Reshaping a nanobody against UPF0235 protein BHW56_01470

The target, UPF0235 protein BHW56_01470 from Alphaproteobacteria: MFYDTVAEGYVLRIRVTPNASKCGVSGTFSDSIGAVFLKISLISVPEKGKANQELIKYLAKTLHENKGSFSLLSGETDRCKKIFLQTAHSPETEEKLRQMEKMS

The starting nanobody: DVQLQESGGGLVQAGGSLRLSCAASGSTSDILVMGWWRQAPGKEREFVARIYAGGGTKLADSVKGRFTISIDSAENTLALQMNRLKPEDTAVYYCFAITKLKYWGQGTQVTVSS

Structure prediction before any mutation:
């Protein structure tokens, strides 16, 4: 799974591909230690946080969460990012997260 | 497990400054968020400030422009710099940390006299 349930929300592991022709989920990626990332293509160039802003906007829309509920935990300038989604735990949110892995 | 120890509380005159500290020990590499809540007598706990592992911060509207939150990642020590204190800031201030679980300190008293 690309996400973990933690106190007050979820940690999301995302691998971004900037400069894409289309914004959206493009599959999953597993790193050398077996951590699973959701791959997301972004139209934005990787400069001055534009890719990070587009990523948060896409996640907020897809998960029906406020943009202010998302905070970057790591990967400000890296393609592999961890994002904290601060929201009450709910089966509906967890189902949306699981469905995102299938959107490739 | 994470253990949290607050320090730096006390009595200060209105308009003064105070700096709170919170030292974290134990499984500190798992910490995603640290922050401060406060509880005044007869009131519900209220959020004050938090800092995320990536460096982003959020502050309550009532303290923006007056309080600053920071962390010394080498020491795992959270700080709250409180400037231009008001009697309304009188409360017990609690440090918290978020991992898979949420951890609280025992609190430190801040009293702002007029």

The site combines a target loop (V6, A7, E8), strand residues including V11, S71, L73, F84 and Q86, and G68 in a helix. Numbering runs sequentially along each chain, with no antibody scheme. All structures here are models, and every binding outcome is predicted from them, not measured. Each variant makes its replacements in the current lead, initially the starting nanobody, and is compared with it.

What follows from Y to P at position 52 and L to I at position 101? Y52, in CDR2, rests against target S71 and F84, while L101, in CDR3, grazes target A7. The modelled interface deteriorates, and the lead stays. I101 remains peripheral, and P52 keeps S71 but loses F84, so the missing aromatic packing may be the cost.

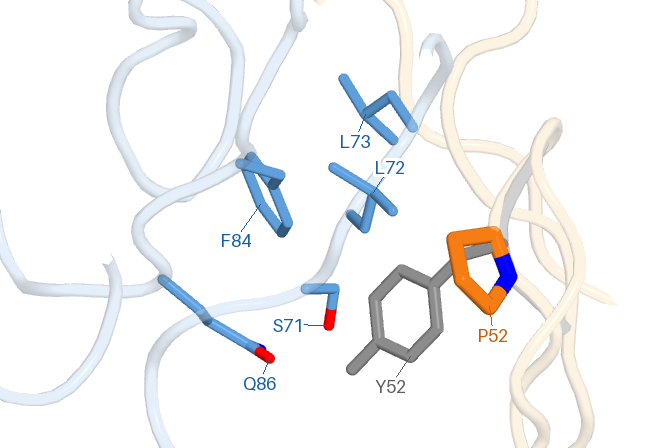
Y to P at position 52 near target S71 and F84, with the old side chain gray, the new one orange and target residues blue. These views use one predicted model apiece and draw its polar contacts as dashes; the text counts only contacts that most of the models share.

How do K to R at position 58 and I to L at position 98 fare? K58, in CDR2, hydrogen-bonds to the backbone of target G68, and I98, in CDR3, lies against target A7 and E8. The modelled interaction gets much weaker. Yet R58 adds a bond to the target's F70 backbone and L98 keeps the same neighbours, so the contacts do not explain it.

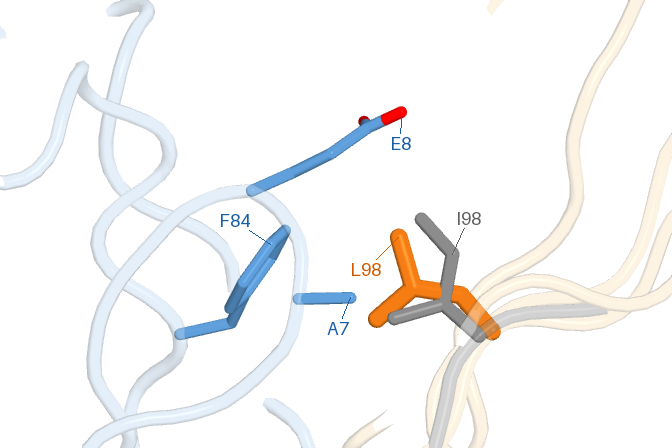
I to L at position 98, beside target A7, E8 and F84.

What about L to M at position 32 with K to W at position 102? L32, in CDR1, covers target V6, V11 and L73, and K102, in CDR3, forms a salt bridge with target E8. The pair is predicted to be strongly deleterious, leaving no reliable binding arrangement. Tryptophan cannot pair with an acid as lysine does, though either replacement could be responsible.

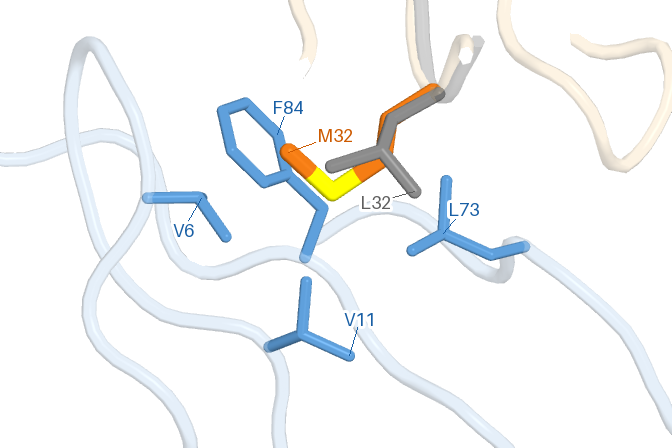
L to M at position 32, overlaid on the earlier pose near target V6, V11 and L73.

Suppose Y to P at position 52 comes with L to N at position 101? Again the old residues meet target S71 and F84, and the edge of A7. The modelled interface deteriorates sharply. P52 loses F84 as before, while binder R50 gains a bond to the target's G68 backbone. Asparagine does worse than isoleucine alongside P52, but both scarcely reach A7, leaving the difference unexplained.

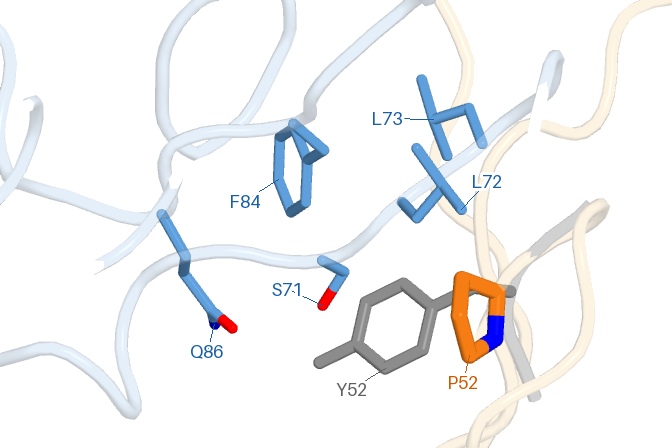
Y to P at position 52, with target S71, L73 and F84.

What comes of Y to F at position 52, K to R at position 58, T to S at position 99 and K to Y at position 100? Y52 meets target S71 and F84, K58 bonds to target G68, and CDR3's T99 and K100 make backbone hydrogen bonds with target A7. The set is predicted to destabilize the complex greatly. The pose becomes uncertain, and no single replacement can be blamed.

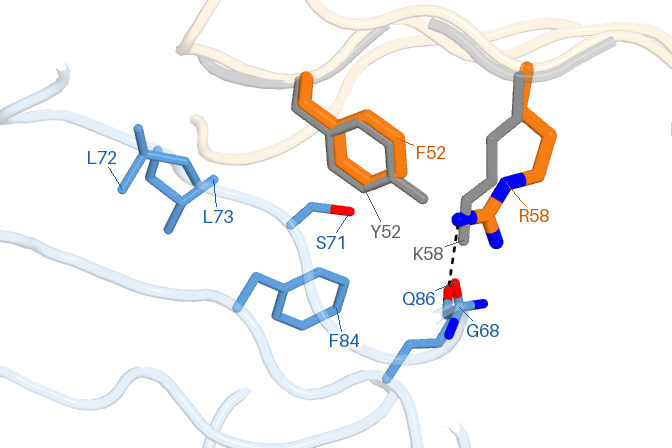
Y to F at position 52 and K to R at position 58, near target G68, S71 and F84.

How does the complex respond to V to Y at position 33 and T to V at position 99? V33, in CDR1, touches target F84, and T99 bonds to the target's A7 backbone. The modelled interaction gets far weaker, with no dependable pose. Valine keeps threonine's shape but lacks its hydroxyl, which might matter, although the larger Y33 arrives with it.

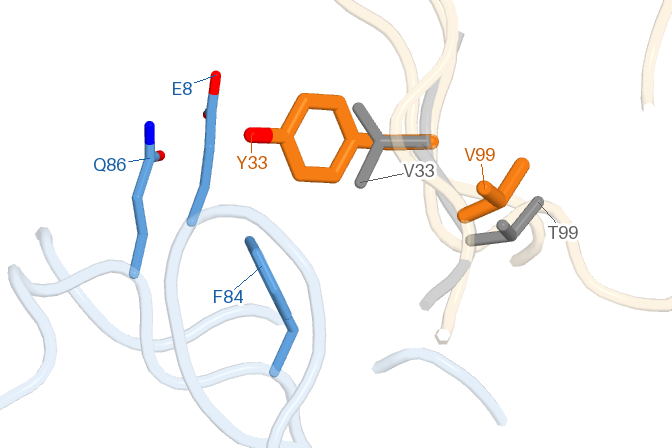
V to Y at position 33 and T to V at position 99, overlaid on the earlier pose near target E8 and F84.

And A to V at position 53 with T to F at position 99? A53, in CDR2, brushes target L73, while T99 bonds to target A7. These are predicted to be highly deleterious, and the binder's placement is unclear. A second hydrophobic residue at 99 raises the possibility that this position prefers a small polar one.

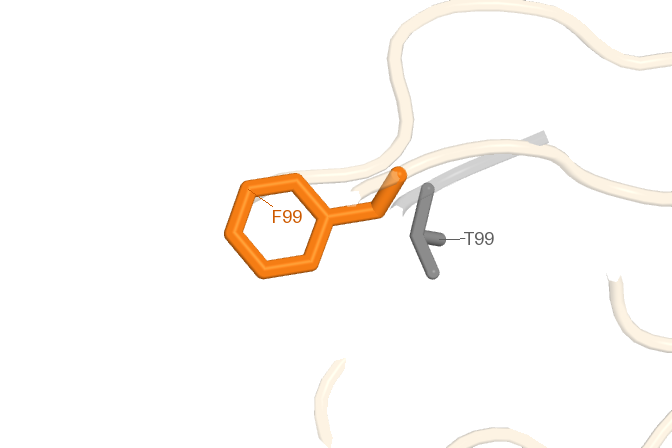
T to F at position 99, with no target residue close enough to be drawn.

What happens with K to R at position 58 and L to P at position 101? K58 bonds to the target's G68 backbone, and L101 grazes target A7. The modelled interface improves, making this variant the current lead. R58 lies against target G68 and hydrogen-bonds to S71 and the G68 and F70 backbones, although binder T99 loses its bond to A7. Arginine's broad donor group plausibly suits these exposed oxygens, but it also appears in earlier setbacks, so P101 may matter too.

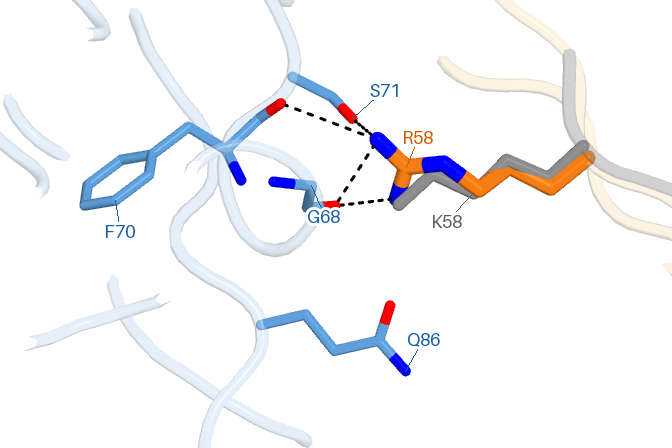
K to R at position 58, beside target G68, F70 and S71.

What results from L to V at position 32, V to Y at position 33, Y to D at position 52 and I to L at position 98? In the current lead, L32 covers target V6, V11 and L73, and V33 touches F84. Y52 meets target S71, L73 and F84 and bonds to Q86, while I98 lies against A7 and E8. The set is predicted to stabilize the complex and becomes the lead.

V32 trades target V11 for F84, Y33 hydrogen-bonds to E8 while packing against E8 and F84, and L98 also reaches F84. D52 retains only L73. Binder A53 settles against L73, K102 against A7, and T99 regains its bond, while R50 loses a salt bridge to E8 and R58 its F70 bond. Shrinking positions 32 and 52 may let other side chains close around F84, which could explain why Y33 and L98 fare better in this company.

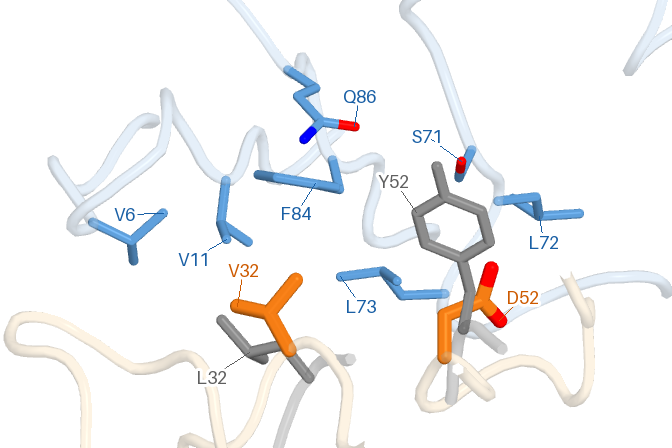
L to V at position 32 and Y to D at position 52, near target V6, L73 and F84.

What is the effect of L to I at position 98 and K to R at position 102? L98 contacts target A7, E8 and F84, and K102 lies along A7 and E8, forming the salt bridge. The modelled interface deteriorates severely, and no pose is trustworthy. The charge is preserved, so side-chain shape at either position may be at fault.

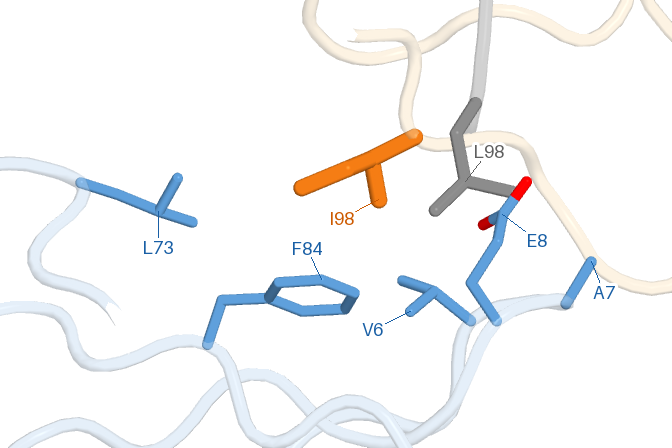
L to I at position 98, beside target A7, E8 and F84.

How about K to Y at both positions 100 and 102? K100 bonds to the target's A7 backbone, and K102 pairs with E8. The change is predicted to destabilize the complex heavily, leaving its arrangement unresolved. Losing the positive partner for E8 is a plausible cause.

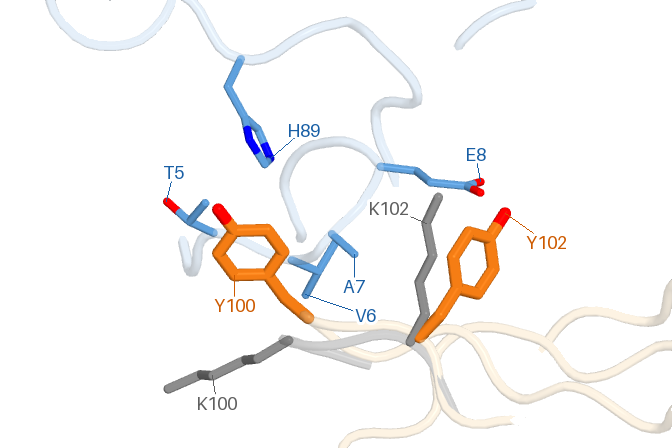
K to Y at positions 100 and 102, overlaid on the earlier pose near target V6, A7 and E8.

Where do R to Q at position 50, G to Y at position 54, L to K at position 98 and T to I at position 99 take the design? In CDR2, R50 hydrogen-bonds to target Q86 and G54 to the L73 backbone. L98 contacts target A7, E8 and F84, and T99 bonds to A7. The modelled interaction gets much weaker, without a credible pose. Placing a charge beside F84 is one of several possible problems.

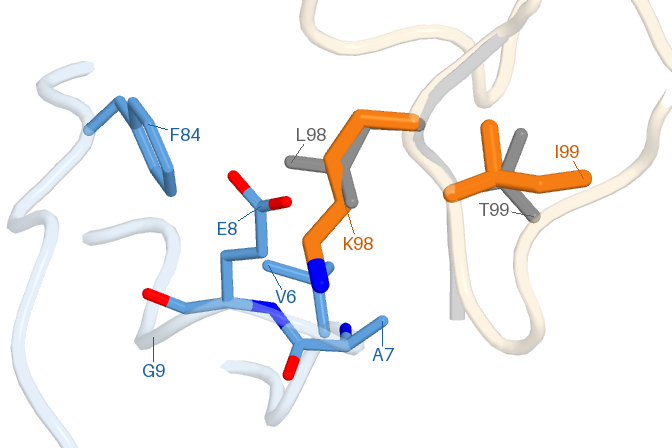
L to K at position 98 and T to I at position 99, overlaid on the earlier pose near target A7, E8 and F84.

What do Y to R at position 33 and L to R at position 98 do? Both old residues lie against target E8 and F84, with Y33 also bonding to E8. The pair is predicted to be very deleterious, and placement is uncertain. Arginines might complement the acid, but probably suit the hydrophobic F84 poorly.

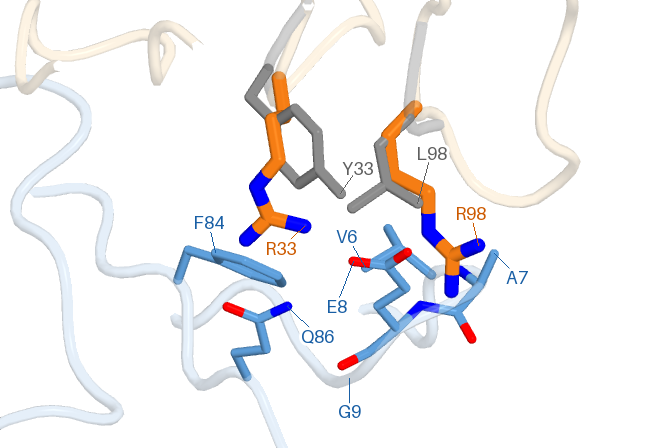
Y to R at position 33 and L to R at position 98, overlaid on the earlier pose near target E8 and F84.

What follows Y to F at position 33, R to E at position 50, D to G at position 52 and G to Y at position 54? The old residues hydrogen-bond to target E8, Q86 and the L73 backbone, with D52 resting on L73. The modelled interface deteriorates drastically, with no settled pose. F33 lacks the hydroxyl for bonding to E8, and E50 might repel that acid, but these effects cannot be separated.

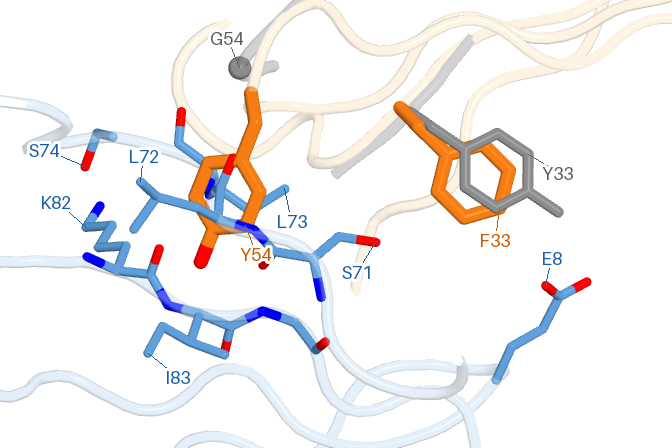
Y to F at position 33 and G to Y at position 54, overlaid on the earlier pose near target E8, L73 and F84.

How do Y to L at position 33 and R to H at position 50 compare? Y33 engages target E8 and F84, and R50 bonds to Q86. They are predicted to destabilize the complex greatly, leaving no reliable pose. Leucine's side chain cannot hydrogen-bond and histidine is shorter than arginine, so both polar links may be lost.

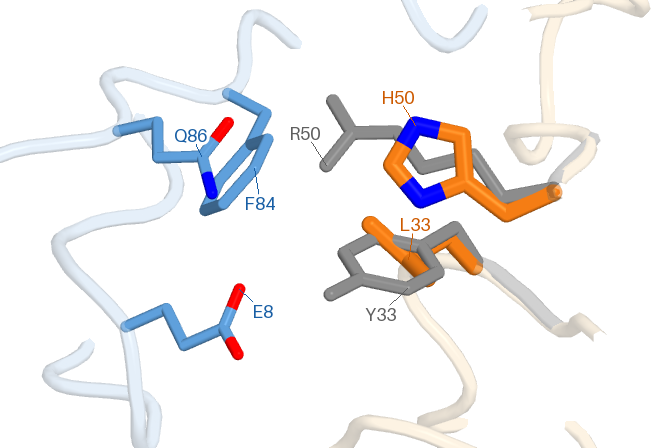
Y to L at position 33 and R to H at position 50, overlaid on the earlier pose near target E8, F84 and Q86.

What comes of L to M at position 98 and P to N at position 101? L98 contacts target A7, E8 and F84, while P101 skims A7. The modelled interaction gets stronger, and this variant becomes the current lead. M98 keeps those neighbours and adds target V6, N101 stays peripheral, and binder K100 loses its bond to A7. Methionine's flexible reach is a likely contributor, though it is not tested alone.

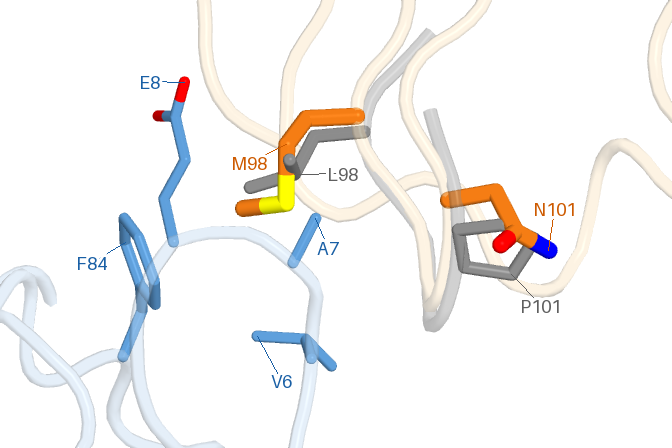
L to M at position 98 and P to N at position 101, near target V6, A7, E8 and F84.

What about V to L at position 32, Y to K at position 33, M to I at position 98 and K to D at position 100? V32, Y33 and M98 surround target F84, while K100 only brushes target T5, V6 and A7. The set is predicted to be strongly deleterious, and the pose is doubtful. Disturbing the cluster around F84 may be the cause.

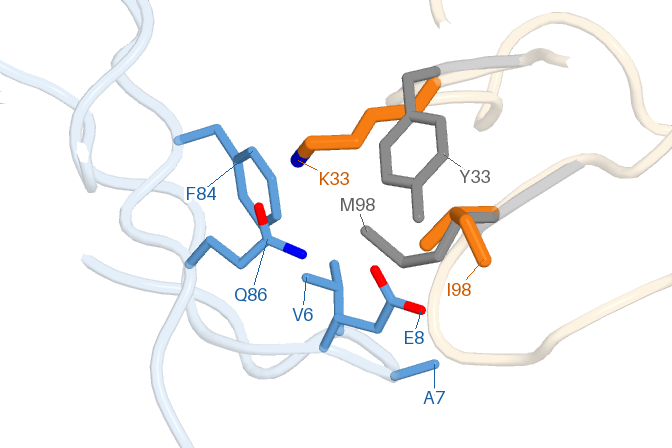
Y to K at position 33 and M to I at position 98, overlaid on the earlier pose near target E8 and F84.

What happens with T to S at position 99 and K to Y at position 100? T99 bonds to the target's A7 backbone, and K100 has only glancing contacts. The pair is predicted to be neutral, so the lead stays. S99 preserves the bond, and Y100 leans on target V6. This tolerance suggests that their companions, or the different background, account for their earlier poor showing.

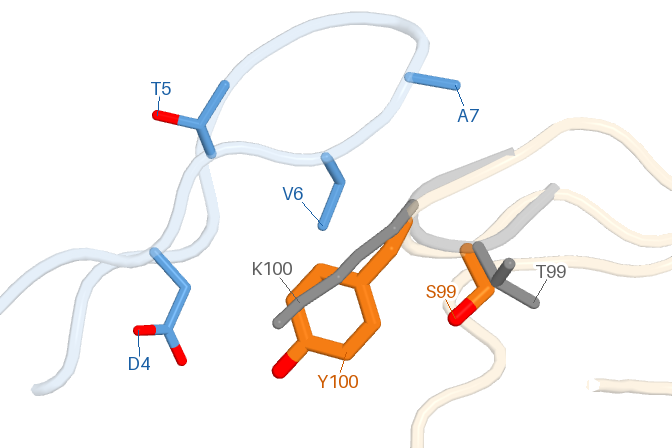
K to Y at position 100 and T to S at position 99, near target T5, V6 and A7.

How do G to L at position 54 and K to V at position 100 fare? G54 bonds backbone to backbone with target L73, and K100 skims target T5, V6 and A7. The modelled interface deteriorates sharply. V100 remains marginal, while L54 presses against target L72, L73 and S74 without the backbone bond. Binder D52 loses L73 and K102 loses its salt bridge, suggesting that bulk at 54 shifts the binder.

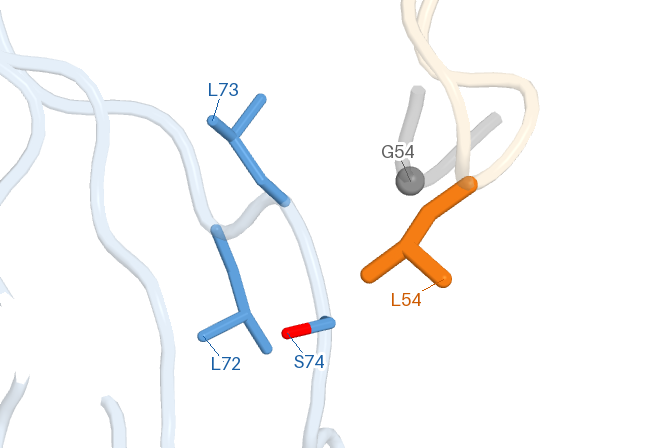
G to L at position 54, beside target L72, L73 and S74.

The best design overall carries V32, Y33, D52, R58, M98 and N101. Its modelled interface is confidently placed and greatly improved over the start.

Its sequence is: DVQLQESGGGLVQAGGSLRLSCAASGSTSDIVYMGWWRQAPGKEREFVARIDAGGGTRLADSVKGRFTISIDSAENTLALQMNRLKPEDTAVYYCFAMTKNKYWGQGTQVTVSS

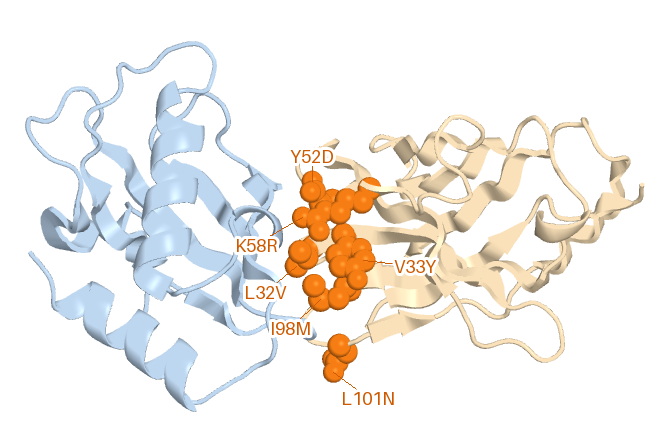
The final complex, with the target pale blue, the binder pale orange and side chains that differ from the start as orange spheres.

The predictions favor a binder that surrounds target F84 and its hydrophobic neighbours with compact V32, aromatic Y33 and flexible, nonpolar M98. Target E8 is served by the Y33 hydroxyl and the K102 charge, while R50 and R58 offer long hydrogen-bond donors to target Q86 and the G68 backbone. Short D52 rests against target L73, and G54 and a small hydroxyl-bearing residue at 99 pair with the target backbone at L73 and A7. Binder positions 100 and 101 carry little of the interface.

The predictions disfavor bulk at 54, positive charges at 33 or 98, hydrophobic residues at 99, and replacing R50 or K102. Because every variant changes several residues, these preferences describe combinations more securely than individual positions.